User: The target is the DNA-binding response regulator from Nitrosomonas that forms a two-component system with CusS, possibly just one domain of it.

Target sequence: MNILIIEDNQDIASSIYDYLKTFGYTIDAARDGTTGLRLAVTNNYDAIILDLSLPDMDGVDLCRTLRQEAQKVMPVLMLTVRNSLENKLEGFNAGADDYLTKPFALQELAARVKALTKPL

Starting nanobody, numbered sequentially along the chain: QVKLQESGGGLVQPGESLTLSCAVSVRLSRIRVFGWYRQAPGKQREMVASISRHGRLHYLDSVKGRFTVSRDNTKNTVKLQMNSLKPEDTAIYYCNALILTDSGLGDYWGQGTQVTVSS

Modelled complex:
Amino acid sequence: MNILIIEDNQDIASSIYDYLKTFGYTIDAARDGTTGLRLAVTNNYDAIILDLSLPDMDGVDLCRTLRQEAQKVMPVLMLTVRNSLENKLEGFNAGADDYLTKPFALQELAARVKALTKPL
Amino acid sequence: QVKLQESGGGLVQPGESLTLSCAVSVRLSRIRVFGWYRQAPGKQREMVASISRHGRLHYLDSVKGRFTVSRDNTKNTVKLQMNSLKPEDTAIYYCNALILTDSGLGDYWGQGTQVTVSS
């Protein structure tokens, strides 16, 4: 299974990468929204872990572009420090499948990724 | 069909300037994200500068203050002004764009232009 991490914080990205690799995922990483969006448009990832606070674009806009203009349907787990109902609704309206607030446990992140990628 | 073509590369001395141009065969308003990338021998391709659809600019830290990306809608080009060039800037430079077409959002690359800064 192929996972894309879009996260500009290297410590967070490395922690997620190292943890998910222990489950046999193949992981690509992007440190900005421009590179992340290109990878998501040109590949078929089984899930995307998307930080909303990116240096070059709003992660909500990235997800909306991916859904509406690139017509990609792979699961998106959004990561953010924002936890208001309004912010969560904006993320889901843009096409996110799940939402995880920072700080988070790596075990919870992995469980949510597994749930998003599990065939029914 | 959509085509991107870089020009303006060459051999320069340290401290000199170059302007790269990327000619785009469709209206620039169709571009959702534009980026200049570079790849030195034996290294991974890295983003150098980008323009979002809303005009937000972003630069690689090592080029910030030296490089400037801009659009020229009348010539349908995107430019990279590179000042104070260093040997470390030696690479093939590529323009890249995500462009909305009738088939949806597509990824397009130029063929690259060589920039060499003598050591």

The structures and binding effects discussed here are all computed, and none is an experimental finding.

Would you expect V33D+R56Y to loosen this binder's hold on the target?

Advisor: Yes, the predicted hold is far looser. In the starting design, V33 in CDR1 rests against the target's helical T34, and R56 in CDR2 lies against the target's loop residue D56. The variant has no reliable pose. Burying a charge at 33 or losing a positive charge near an aspartate could each be costly, but the effects cannot be separated. The start remains the running best.

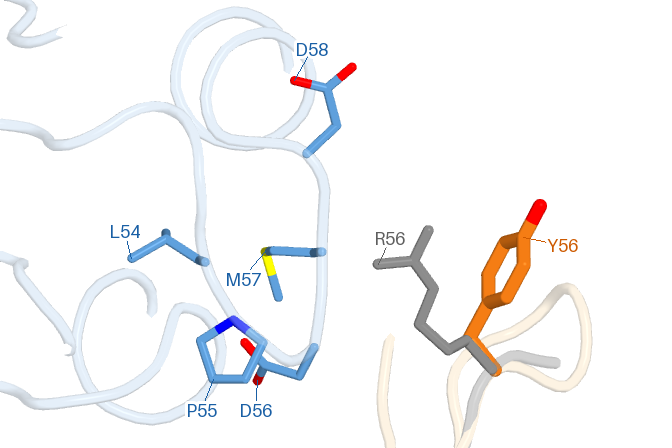
R56Y, laid onto the earlier pose near target L54 to D58, with the old side chain gray, the new one orange and target residues blue. Dashes in these pictures mark polar contacts in a single prediction; the discussion ignores those that don't recur across predictions.

User: What's the binding verdict on H58G+T101I?

Advisor: Favorable: stronger predicted binding. H58 in CDR2 sits against target P55 and D56, whereas glycine only grazes D56, and the binder's R56 gains a hydrogen bond to the backbone of target L54. Removing the ring may let CDR2 settle against this loop. Position 101 in CDR3 makes no lasting contact either way, though it could still contribute. Both mutations enter the running best.

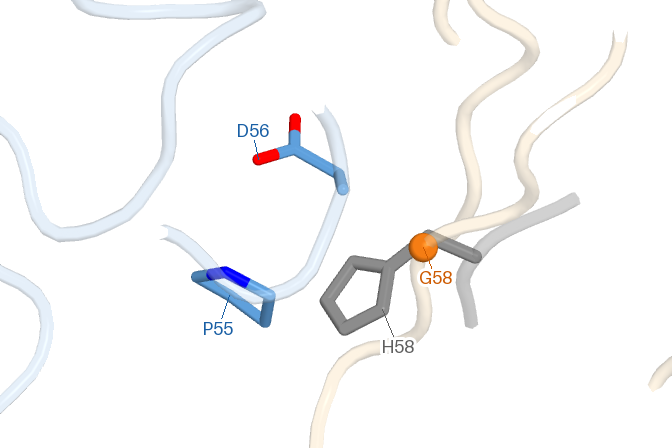
H58G beside target P55 and D56.

User: Is the S52I variant expected to keep, gain or lose binding?

Advisor: It is likely to lose binding. S52 in CDR2 only brushes target D56 and M57. Isoleucine packs against M57, but the binder's R56 loses its hydrogen bond to the target's L54 backbone. A branched, nonpolar side chain may sit poorly beside this partly acidic loop. Serine stays.

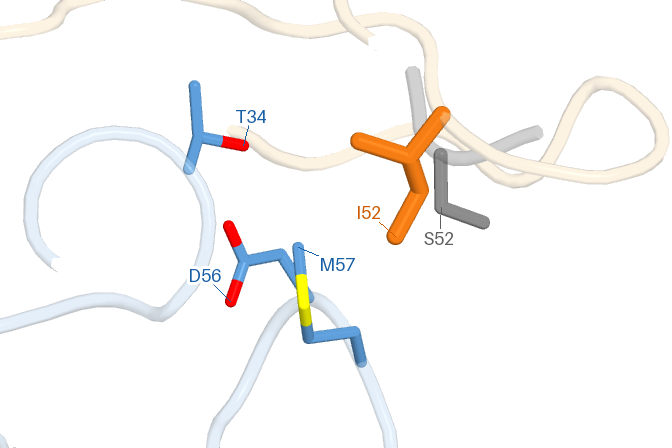
S52I with target T34, D56 and M57.

User: Would you expect F34V to loosen the hold?

Advisor: No, it is predicted to tighten it. The binder's F34, in CDR1, has only a glancing contact with target T34, and valine has no consistent contact. Its neighbor V33, however, now packs against target M57. The benefit is probably indirect, with the smaller residue letting CDR1 shift. F34V is carried forward.

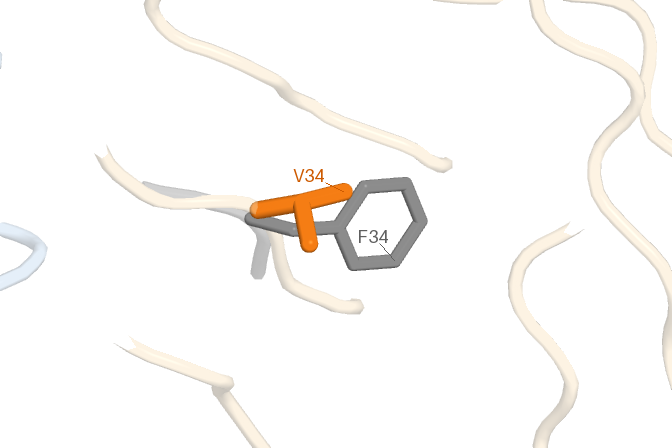
F34V, with no target residue close enough to be drawn.

User: What's the verdict on S52N?

Advisor: Favorable: the model predicts stronger binding. Asparagine skims target D56 and M57 just as serine does, and the binder's R56 loses a hydrogen bond to the backbone of target P55, so the contacts do not explain the gain. Set beside isoleucine, it suggests that a polar residue suits this spot. S52N joins the running best.

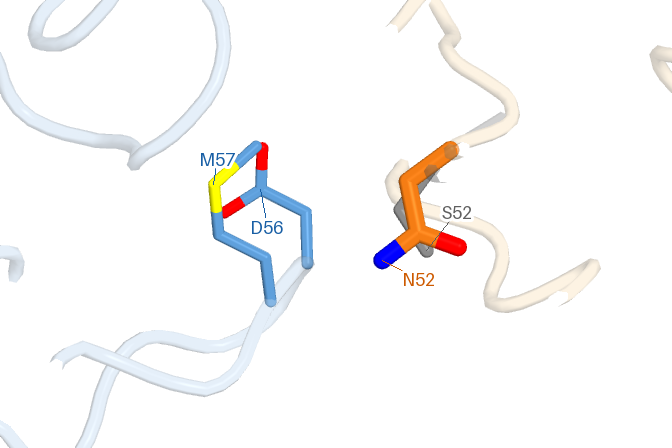
S52N beside target D56 and M57.

User: Should N52I+L105W keep, gain or lose binding?

Advisor: It is predicted to lose a great deal, and no dependable pose emerges. In the running best, N52 lightly touches the target's loop, while L105 in CDR3 packs against target A70 and forms a backbone-to-backbone hydrogen bond with target E69. Tryptophan may be too large there, but isoleucine at 52 is already unfavorable in an earlier design, so the blame cannot be assigned. Neither is kept.

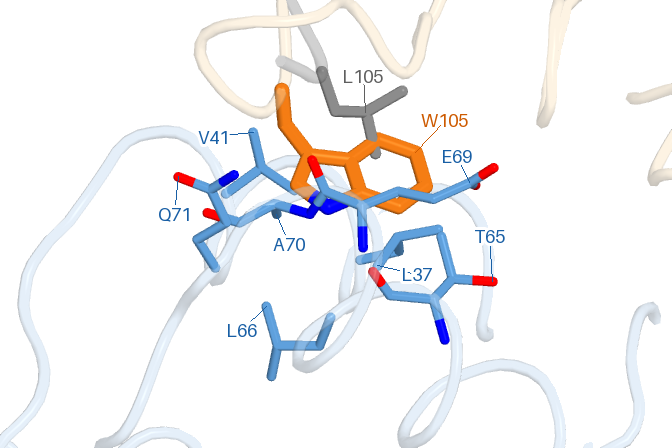
L105W, laid onto the earlier pose near target L37, V41, T65, E69 and A70.

User: Would S50T loosen the hold?

Advisor: Yes, sharply, according to the prediction. S50 in CDR2 hydrogen-bonds to target T34 and packs against it, and threonine does both too. The contacts therefore offer no explanation, although the extra methyl group may strain a tight fit. Serine stays.

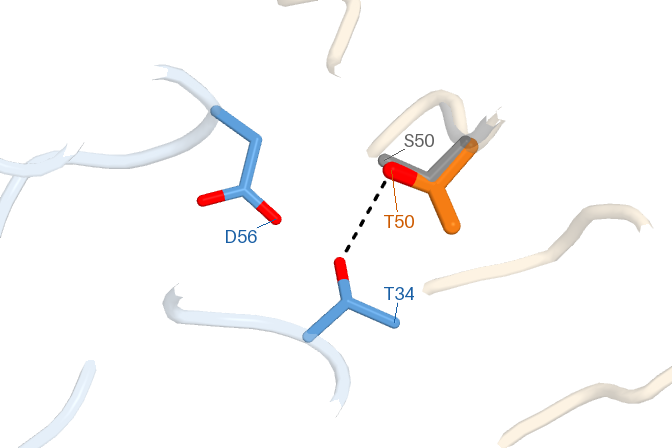
S50T with target T34 and D56.

User: What's the binding verdict on L105V?

Advisor: Unfavorable: weaker predicted binding. Valine touches target V41 and E69 as well as A70, but the backbone hydrogen bond to E69 disappears. A shorter side chain that branches close to the backbone may change how CDR3 lies against this helical surface. The running best keeps leucine.

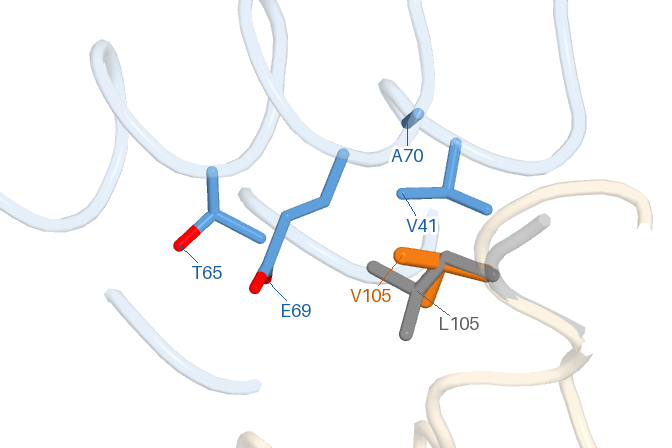
L105V among target V41, T65, E69 and A70.

User: Is R53P expected to keep, gain or lose binding?

Advisor: It is expected to lose binding by a wide margin. R53 in CDR2 forms a salt bridge with target E69, while proline makes no stable contact. The binder's L100 also leaves E69, and its R56 leaves target M57. New contacts appear, from binder N52 to target M57 and the D56 backbone and from binder H54 to target D61, but evidently do not compensate. The lost charge pair and proline's rigidity may both matter. R53 stays.

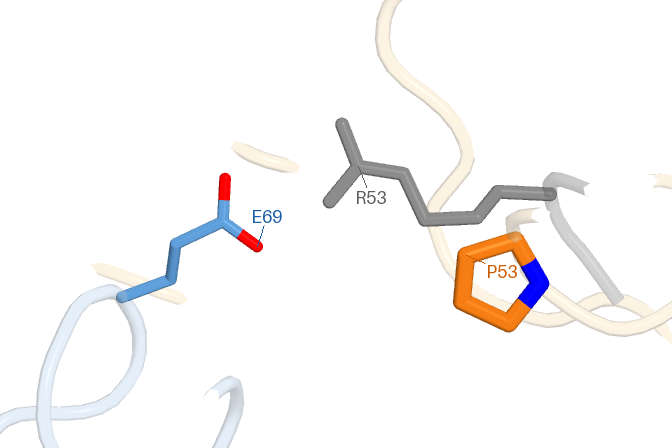
R53P near target E69.

User: Would you expect R32S to loosen the hold?

Advisor: Yes, the modelled hold is far looser, with no trustworthy pose. R32 in CDR1 packs against target E69 and forms its own salt bridge with it. Serine has neither the reach nor the charge. Together with R53P, this suggests that the acidic helical patch favors long, basic partners. R32 is retained.

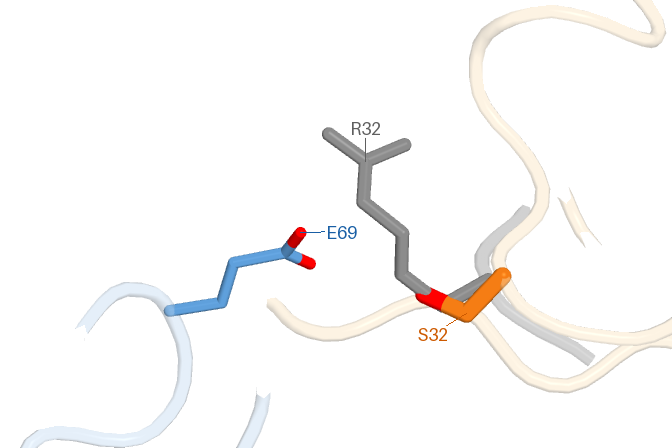
R32S near target E69.

User: What's the verdict on N52E+R56K?

Advisor: Favorable: stronger computed binding. E52 packs against target M57, which asparagine only brushes. K56 still lies against target D56 but gives up arginine's contact with M57 and its hydrogen bond to the L54 backbone. Glutamate may offer packing with a polar tip that isoleucine lacks, while lysine preserves a positive charge near the aspartate. Neither can be credited alone, and both enter the running best.

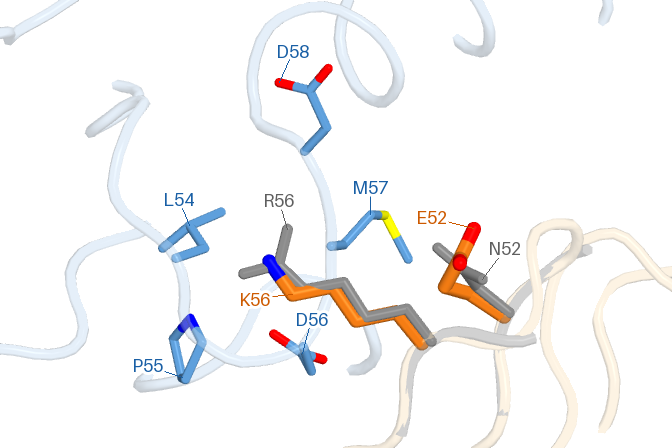
N52E+R56K beside target L54, P55, D56, M57 and D58.

User: Should N96E keep, gain or lose binding?

Advisor: It is likely to lose much of its binding. N96 in CDR3 just reaches the target's helical R38, and glutamate packs against it without forming a salt bridge. Binder K56 gains a hydrogen bond to the target's L54 backbone, but framework Y37 loses its bond to target T35. The longer, charged side chain may disturb that neighborhood. N96 stays.

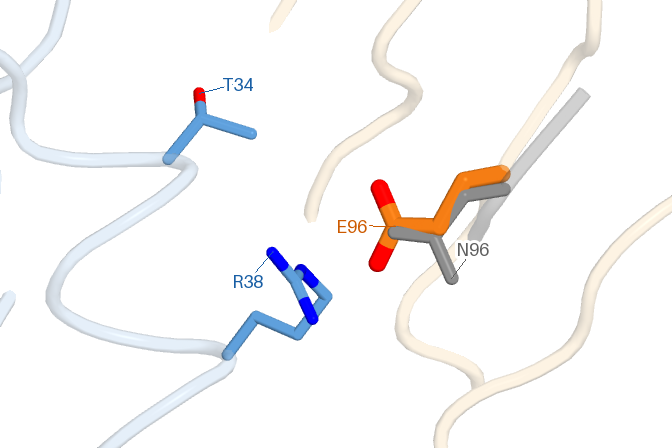
N96E with target T34 and R38.

User: Would L57I+G58I loosen the hold?

Advisor: Yes, it is predicted to loosen greatly. In CDR2, position 57 loses its faint contact with target P55 and D56, while I58 presses against both and against target D32. Binder L105 gains packing on target E69, but three binder residues lose their target partners: V33 with M57, Y37 with T35 and M47 with D32. Bulk at 58 may displace the binder, which would fit the earlier glycine design, though neither change there is tested alone. The pair is dropped.

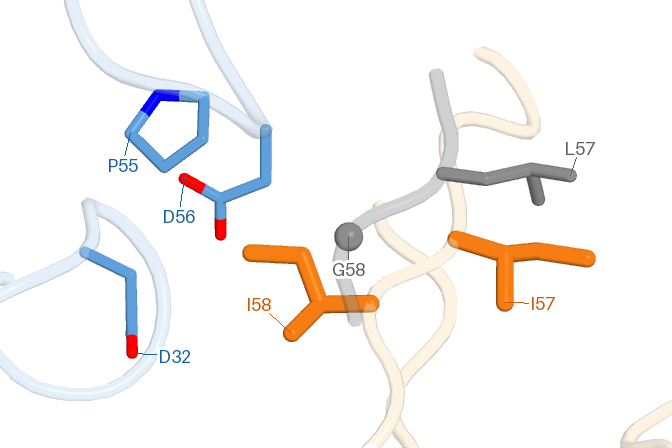
L57I+G58I near target D32, P55 and D56.

User: What's the binding verdict on L100Q?

Advisor: Indifferent: no real predicted change. L100 in CDR3 packs against target E69, and glutamine hydrogen-bonds to it instead. Binder L105 shifts from target A70 toward V41 and E69. One kind of contact seems to substitute for another at a similar side-chain size. The running best keeps leucine.

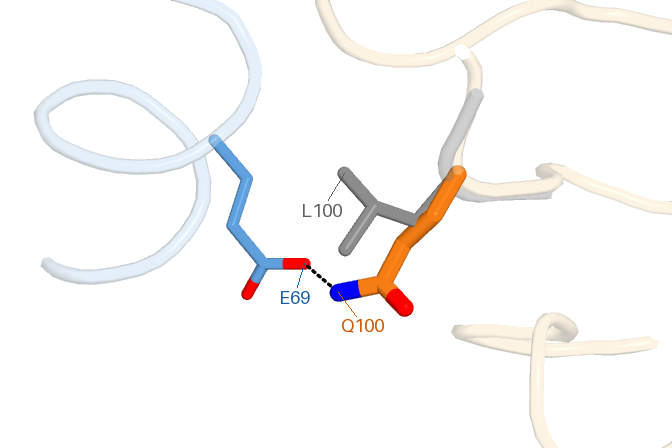
L100Q beside target E69.

User: Is R32P+S50R expected to keep, gain or lose binding?

Advisor: A large loss is expected, and the model finds no convincing pose. In the current running best, R32 packs against and hydrogen-bonds to target T65, and S50 does the same with target T34. Proline cannot supply arginine's hydrogen bond, and arginine probably crowds the serine's site. Both positions are sensitive to single mutations, so either could be responsible. Neither is carried forward.

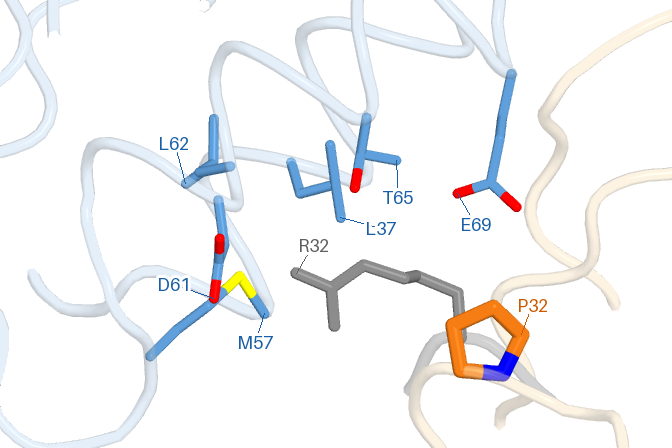
R32P, laid onto the earlier pose near target M57, D61, L62, T65 and E69.

User: Would you expect L100F to loosen the hold?

Advisor: Yes, the predicted hold is much looser. Phenylalanine extends leucine's contact with target E69 to V41, T65 and A70, and binder K56, N96 and L105 gain contacts too. However, binder Y37 and S50 lose their hydrogen bonds to target T35 and T34, and binder V33 leaves target M57. The ring may wedge the binder out of position, which the slimmer glutamine apparently does not. Leucine stays.

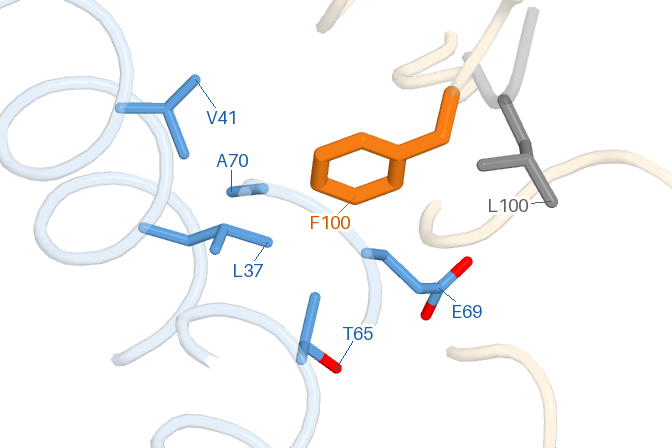
L100F among target L37, V41, T65, E69 and A70.

User: What's the verdict on N96S?

Advisor: Indifferent: predicted binding is about the same. Serine turns a marginal contact with target R38 into a hydrogen bond, and R38 also gains packing from binder Y37 and a salt bridge from binder D107. Binder L105 picks up target V41 but loses its backbone bond to E69. These changes may offset one another, so N96 stays.

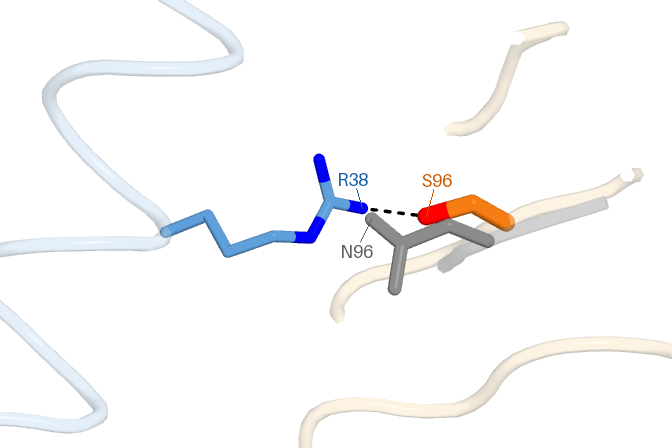
N96S beside target R38.

User: Which design is best overall?

Advisor: The one carrying F34V+S52E+R56K+H58G+T101I. It is predicted to bind far better than the start, and its modelled interface is confident.

Final sequence: QVKLQESGGGLVQPGESLTLSCAVSVRLSRIRVVGWYRQAPGKQREMVASIERHGKLGYLDSVKGRFTVSRDNTKNTVKLQMNSLKPEDTAIYYCNALILIDSGLGDYWGQGTQVTVSS

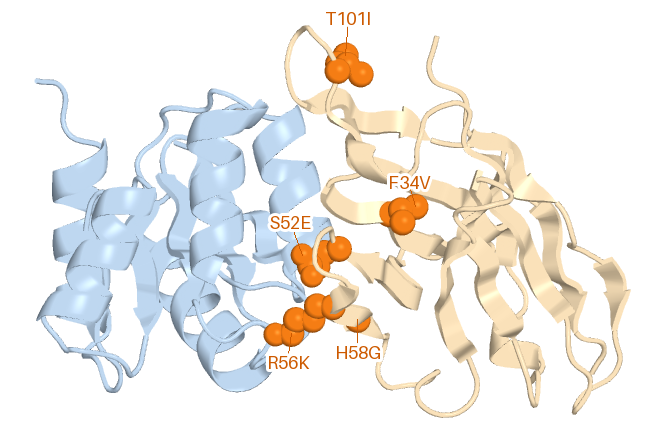
The whole final complex, with the target pale blue, the binder pale orange and side chains that differ from the start as orange spheres.

User: What does this target want from a binder?

Advisor: At the target's T65 and E69, the predictions favor long, basic side chains: binder R32 hydrogen-bonds to T65, and R53 forms a salt bridge with E69. Nearby, they favor medium-sized CDR3 residues, with leucine at 105 and leucine or glutamine at 100.

At target T34 and T35, they favor the small S50, the nonpolar V33 and the hydrogen bond from Y37, which disappears in several much weaker designs. Binder L98, D107 and W109 cover the surface around target R38, and M47 meets target D32, though none of these is varied. Position 96 suits a small, neutral, polar residue.

Along the target's L54 to M57 loop, the favored combination is a polar residue at binder position 52, a basic one at 56 and glycine at 58, with valine preferred to phenylalanine at 34 in CDR1.

The predictions argue against removing the arginines at 32 and 53, enlarging 50, or placing isoleucine at 52, glutamate at 96, phenylalanine at 100 or valine at 105. Bulk at 58 is also suspect. Extra contacts at one position often come with weaker predicted binding when established ones are lost elsewhere.